Designing an antibody Fv against a MerR-type helix-turn-helix protein

The target, an HTH merR-type domain-containing protein from Candidatus Roizmanbacteria: MSDKPKNQPSVSLDNLPDLMTIKEVSHLLRVSPLTIKRWGKKGKLPAIRINSRGDRRYKKEVILRLLGEEKKEE

The starting Fv, numbered sequentially along each chain: VH: EVQLVESGGGLVKPGGSLRLSCAASGFTLSRYSMHWVRQAPGKGLEWVSSIIGHFTNTYYADSVKGRFTISRDNSGNSLFLQMNSLRVEDTAVYYCARLVLLVTGGEYALALRNWGQGTLVTVSS VL: QSVLTQTPSASGTPGQRVTISCSGSRSDIGNYDMYWFQQFPGAAPQLLIYRNKYRPSGVPARFSGSKSDTSASLAISGLRSEDEAHYYCAAFEILLLSWVFGGGTKVTVL

This is the structural model for those sequences.
Amino acid sequence: MSDKPKNQPSVSLDNLPDLMTIKEVSHLLRVSPLTIKRWGKKGKLPAIRINSRGDRRYKKEVILRLLGEEKKEE
Amino acid sequence: EVQLVESGGGLVKPGGSLRLSCAASGFTLSRYSMHWVRQAPGKGLEWVSSIIGHFTNTYYADSVKGRFTISRDNSGNSLFLQMNSLRVEDTAVYYCARLVLLVTGGEYALALRNWGQGTLVTVSS
Amino acid sequence: QSVLTQTPSASGTPGQRVTISCSGSRSDIGNYDMYWFQQFPGAAPQLLIYRNKYRPSGVPARFSGSKSDTSASLAISGLRSEDEAHYYCAAFEILLLSWVFGGGTKVTVL
Repeated sequence: MSDKPKNQPSVSLDNLPDLMTIKEVSHLLRVSPLTIKRWGKKGKLPAIRINSRGDRRYKKEVILRLLGEEKKEE
Repeated sequence: EVQLVESGGGLVKPGGSLRLSCAASGFTLSRYSMHWVRQAPGKGLEWVSSIIGHFTNTYYADSVKGRFTISRDNSGNSLFLQMNSLRVEDTAVYYCARLVLLVTGGEYALALRNWGQGTLVTVSS
Repeated sequence: QSVLTQTPSASGTPGQRVTISCSGSRSDIGNYDMYWFQQFPGAAPQLLIYRNKYRPSGVPARFSGSKSDTSASLAISGLRSEDEAHYYCAAFEILLLSWVFGGGTKVTVL
């Protein structure tokens, strides 16, 4: 039986976390975490630092704007 | 005004190569993910390839992986599709399309908002 | 094979309501944001509906989209002769950064 119960992750934009970890961004864009950190150092992918260790989070809308700039509807 | 104009299509024999171009105007191409989508005669649309806006990461349909290469020239504001080892089933109109982030009522959507007119590629003996 | 299946044709007379359906072959449509494109003969596709139900500017209100767990639908109310075209459903697979298109529905205005 190849069908599975309906418990798979959704592919809708609503189901992406509002704050994504570097691992989640890496899986979405299929780039290494090192590349993502380099993009952050270049100012092209700003991260939120969430603790004294400097763990990174990325706002979903910032990630989506890498794929296309906002404001075409109006 | 946003415009996309494809060129480079034509007749080619199986095993041959073609390079398609998509000239963009009215926007900075490198700020958007760009897509190639094709349509075989009498058939539906098929996604072929994409390139991420601010970076050079590229993605391909399994049917073309290893044979096609998407690229762009930011100084010329142009997108390209290099097609090698062409097969009869690659016969199609090839469109370039721009992925745009649309916002309505606080909700986001990524959509193929802008399309070129297409260029015909015919692969035939 | 396409994972999105559409009826190949639909027809109506001017003023009627026409509904086009789109279903997934092995996955639940409810997990996708659905899109619709209109294509006139000899022309490129144009975005008609995004994210299940929203119309981009310039698309008349007589076009409406909806989605259930098992299918997506496009309805054309008040059918007009200029609505004669092919209509494609589509989904954006964000984890694959790719698009999946249905096979298309030819709408004929009688």

All structures and binding effects described here are predicted by computation, not measured at the bench.

Trial 1. The mutations are heavy Y108→M / light L96→Y. Heavy Y108 packs against target E61 and L64 and hydrogen-bonds to R65, while the light L96 backbone bonds to target R30. Computed binding stays about level, so the starting design remains the running best. Methionine keeps the packing and the new tyrosine rests on target R30, but both hydrogen bonds disappear. The added packing may offset their loss.

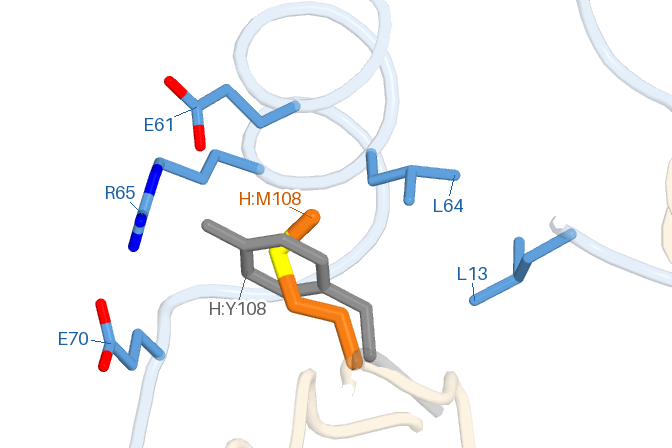
Heavy Y108→M near target E61, L64 and R65, with the old side chain gray, the new one orange and target residues blue. Here and below, any dashes link polar atoms that lie close in one sampled model; the description keeps to bonds found in a majority of the models.

Trial 2. Heavy Y108→A / light R51→V replaces the same tyrosine and an arginine that forms a salt bridge with target D14. The variant underperforms badly in silico and has no reliable pose. Losing a large packing surface and a charge pair together is a plausible cause.

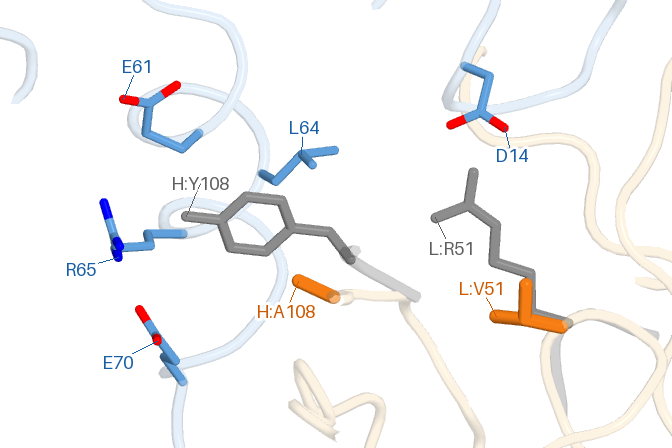
Heavy Y108→A / light R51→V laid onto the earlier pose, near target D14, E61, L64 and R65.

Trial 3. Heavy V100→A / heavy L102→A / light S57→Q addresses the target's acidic tail. Heavy V100 grazes target E69, heavy L102 lies against target E73, and the light S57 backbone bonds to that same glutamate. Computed binding goes down, and the placement becomes uncertain. The two alanines may leave CDR-H3 too little surface to hold the tail.

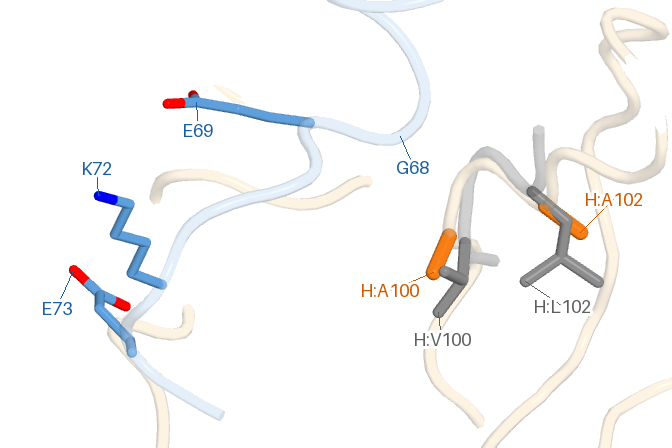
Heavy V100→A / heavy L102→A beside target E69 and E73.

Trial 4. Next is heavy Y32→W / heavy Y108→M / light L97→S. The old residues contact, respectively, target G68 and E69; E61, L64 and R65; and L29 and L67. This combination underperforms in silico, without a trustworthy pose. Since the methionine is tolerated in trial 1, suspicion falls on the bulkier tryptophan or on placing polar serine against two leucines.

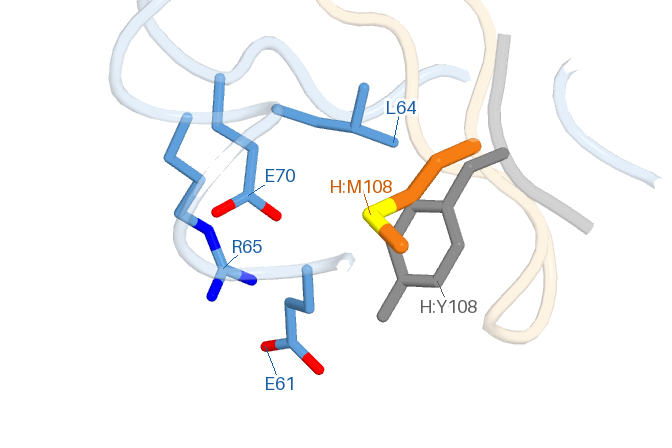
Heavy Y108→M near target E61, L64 and R65.

Trial 5. Heavy H54→G / heavy Y108→L changes a histidine resting on target L66, along with the tyrosine on the same target helix. Computed binding goes down sharply, and no dependable complex emerges. Glycine removes the side-chain contact and may loosen CDR-H2, though the leucine could also contribute.

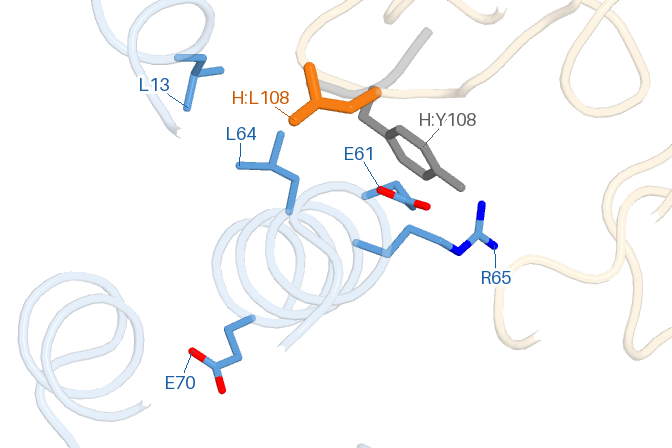
Heavy Y108→L near target E61, L64 and R65.

Trial 6. In heavy I52→L / heavy N57→T / light L97→F, the original side chains touch target L67, W39, and both L29 and L67, respectively. The variant outperforms the start in silico and becomes the running best. Heavy L52 now packs on target L29, heavy T57 hydrogen-bonds to that residue's backbone, and light F97 covers target L67. Nearby, heavy H54 gains target W39, while heavy F55 trades target K44 for L29. A closer fit around this hydrophobic patch probably helps, but no single mutation can be credited.

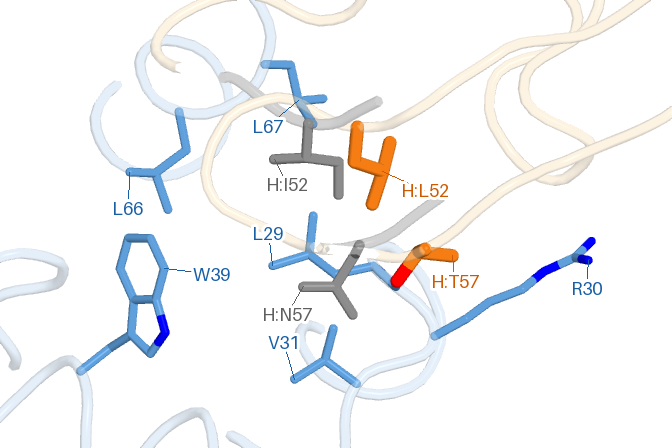
Heavy N57→T / heavy I52→L near target L29, W39 and L67.

Trial 7. Heavy V103→Y / light Y54→N alters a valine that packs against target E70 and a tyrosine with no stable target contact. Computed binding goes up, and both mutations join the running best. Heavy Y103 only brushes target E70, K71 and E73, light N54 makes no lasting contact, and light S57 loses its bond to target E73. These contacts do not explain the gain.

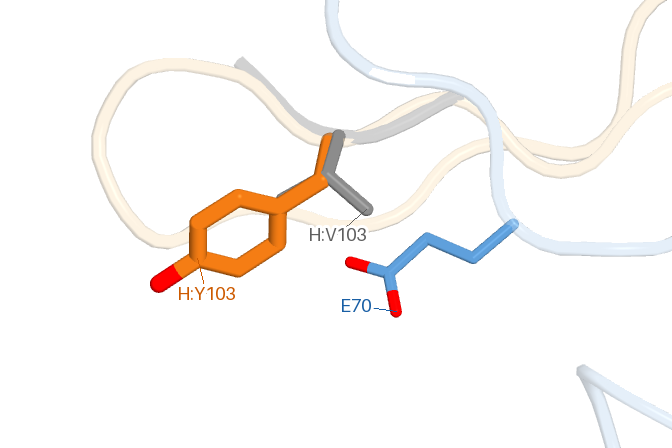
Heavy V103→Y beside target E70.

Trial 8. The pair is heavy R31→G / heavy F55→Y. The arginine forms a salt bridge with target E69, and the phenylalanine sits among target L29, V31, W39 and L66. In silico the variant underperforms by a wide margin, with its pose unresolved. Breaking the charge pair could be costly, as could pushing a hydroxyl into nonpolar surroundings.

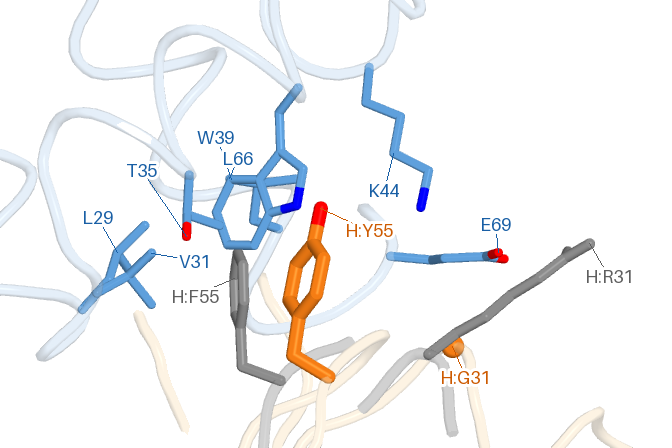
Heavy F55→Y / heavy R31→G near target L29, V31, W39, L66 and E69.

Trial 9. Heavy T57→L / light F92→V replaces the threonine that bonds to the target L29 backbone and touches R30, plus a phenylalanine skimming target V11. Computed binding goes down steeply. Heavy L57 packs on target V31, and light V92 still skims target V11. Heavy Y59 takes over the backbone bond, but heavy L52, H54 and F55 each lose a packing contact. The larger leucine may unsettle the fit of CDR-H2.

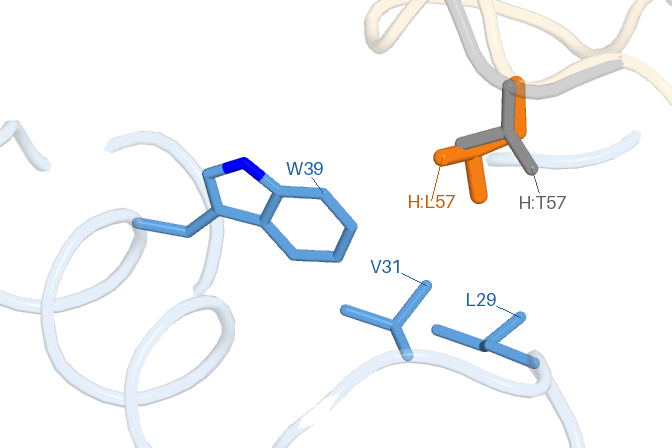
Heavy T57→L near target L29, V31 and W39, with the old binder laid onto the new pose.

Trial 10. With heavy R31→Y / heavy L101→P, the mutated residues are the salt-bridge partner of target E69 and a leucine that contacts target L64, R65 and E70 and pairs backbones with K71. The design underperforms heavily in silico and cannot be placed with confidence. Tyrosine lacks the positive charge and proline lacks a backbone NH, so either could weaken the hold on the tail.

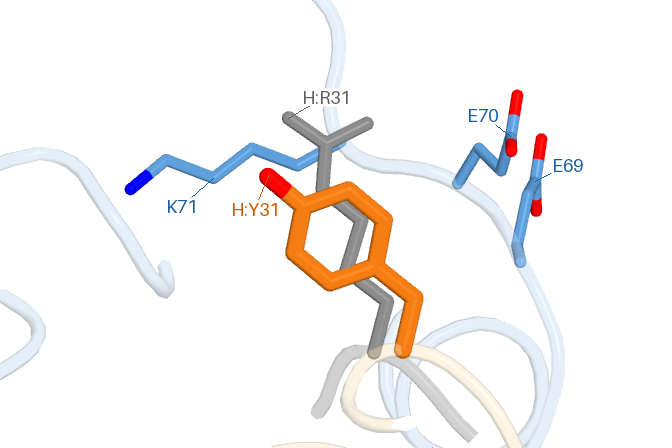
Heavy R31→Y near target E69, E70 and K71.

Trial 11. Heavy F55→Y / heavy R98→S / heavy Y108→F involves the ring among target L29, V31, W39 and L66, an arginine without a persistent target contact, and the tyrosine bonded to target R65. There is a large drop in computed binding, and the pose is unreliable. Both variants carrying heavy Y55 fare poorly, which suggests an unwelcome hydroxyl, although neither isolates it.

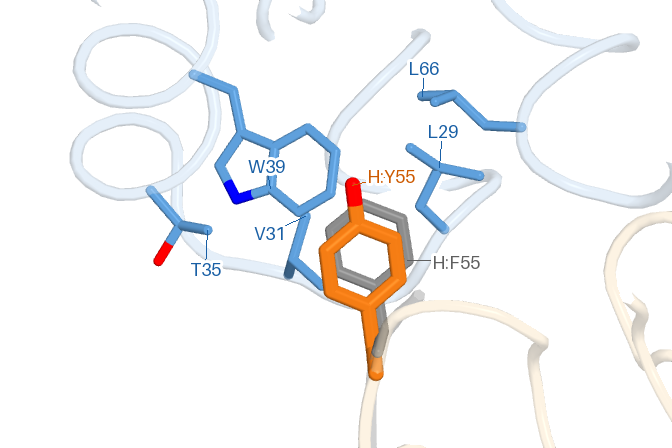
Heavy F55→Y laid onto the earlier pose, near target L29, V31, W39 and L66.

Trial 12. In heavy L99→W / light R55→T, the leucine just reaches target L67 and G68, and the arginine has no regular partner on the target. The variant underperforms severely in silico. Tryptophan packs against target L67, but heavy H54, F55 and Y108 lose target W39, V31 and L64, respectively. Its bulk may displace the target from better contacts.

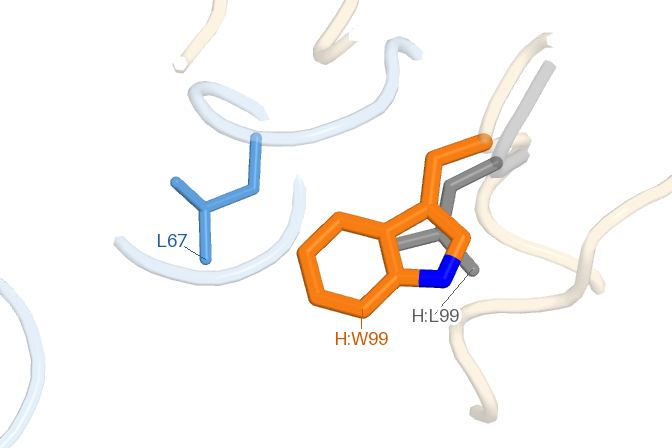
Heavy L99→W beside target L67.

Trial 13. Heavy Y59→D / light I94→E puts acids in place of a tyrosine lying on target R30 and an isoleucine touching target L13 and L28. Computed binding goes far down, leaving no credible pose. Burying a carboxylate between leucines is the likelier problem, and any attraction of the aspartate to target R30 evidently cannot compensate.

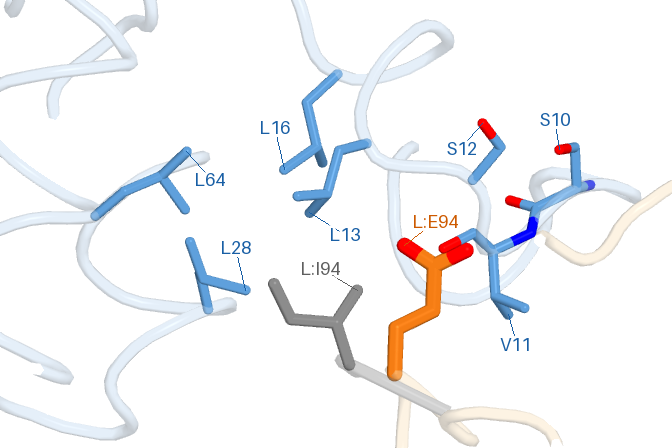
Light I94→E laid onto the earlier pose, near target L13, L16 and L28.

Trial 14. Heavy Y103→T / heavy Y108→G shrinks two tyrosines, one brushing target E70, K71 and E73, the other contacting target E61, L64 and R65. The result underperforms in silico. Heavy T103 packs against and hydrogen-bonds to target E70, while heavy G108 merely grazes target L13. Heavy L110 picks up target L64, but the new contacts apparently do not replace what the rings provide.

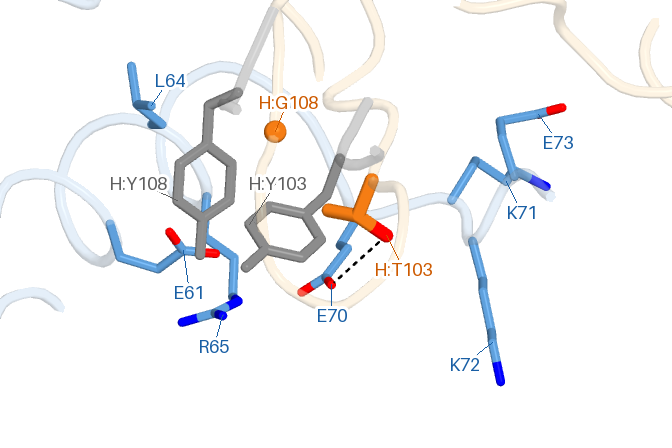
Heavy Y103→T / heavy Y108→G near target E61, L64, R65 and E70.

Trial 15. The mutations are heavy S33→E / heavy L102→S / heavy R113→K. The serine makes hydrogen bonds to the target L67 backbone, the leucine lightly touches target K71 and E73, and the arginine has no consistent target contact. Computed binding goes down greatly, and the docking is uncertain. Glutamate may be too long and too charged for the serine's close approach.

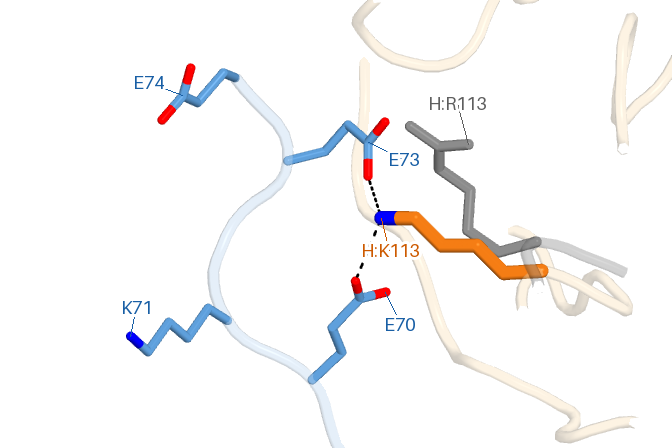
Heavy R113→K near target E70, K71, E73 and E74.

Trial 16. Light E93→D / light L95→F changes a glutamate with no sustained target contact and a leucine at the fringe of target P5, L28 and R30. The variant outperforms the running best in silico and replaces it. Light D93 packs on target V11. Light F95 reaches target V11, L16, H27 and L28, and its backbone bonds to target R30. The ring probably fills this largely hydrophobic surface better, though the aspartate may share the credit.

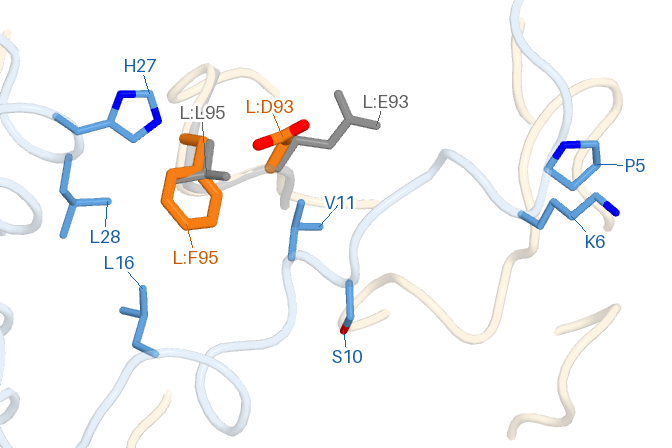
Light L95→F / light E93→D near target V11, L16, H27 and L28.

The overall best carries heavy I52→L / N57→T / V103→Y and light Y54→N / E93→D / L95→F / L97→F. Its computed binding is far above that of the start, and its interface is predicted with moderate confidence.

The final sequence: VH: EVQLVESGGGLVKPGGSLRLSCAASGFTLSRYSMHWVRQAPGKGLEWVSSILGHFTTTYYADSVKGRFTISRDNSGNSLFLQMNSLRVEDTAVYYCARLVLLYTGGEYALALRNWGQGTLVTVSS VL: QSVLTQTPSASGTPGQRVTISCSGSRSDIGNYDMYWFQQFPGAAPQLLIYRNKNRPSGVPARFSGSKSDTSASLAISGLRSEDEAHYYCAAFDIFLFSWVFGGGTKVTVL

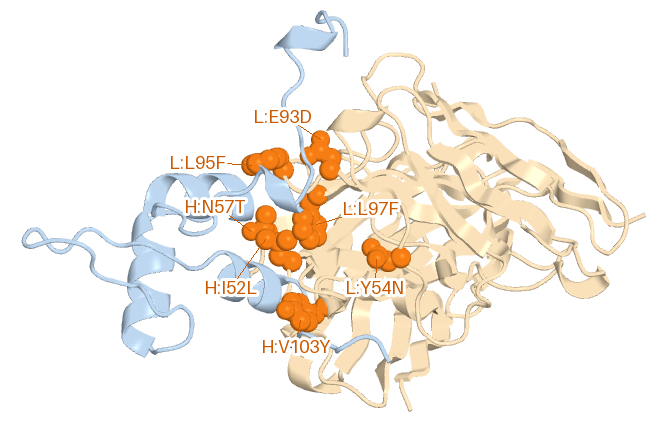
The whole final complex, with the target pale blue, the binder pale orange and side chains that differ from the start as orange spheres.

For this target, the predictions favor covering two hydrophobic patches. Target L29, V31, W39, L66 and L67 suit nonpolar side chains at heavy L52, heavy F55 and light F97, with heavy H54 alongside. Target V11, L13, L16 and L28 suit an aliphatic residue at light I94 and an aromatic ring at light F95.

Around these patches, the favored design has small hydrogen-bonding residues at heavy S33 and T57, and arginines at heavy R31 and light R51 facing target E69 and D14. Light N31 and D33 bond to the target's N-terminal stretch, heavy L101 pairs backbones with target K71, and heavy 108 keeps a large side chain beside target E61.

The predictions argue against charged or polar groups in the hydrophobic patches, extra bulk at heavy 33, 57 or 99, proline at heavy 101, and loss of either salt bridge. Because every trial combines mutations, these preferences for individual positions remain inferences.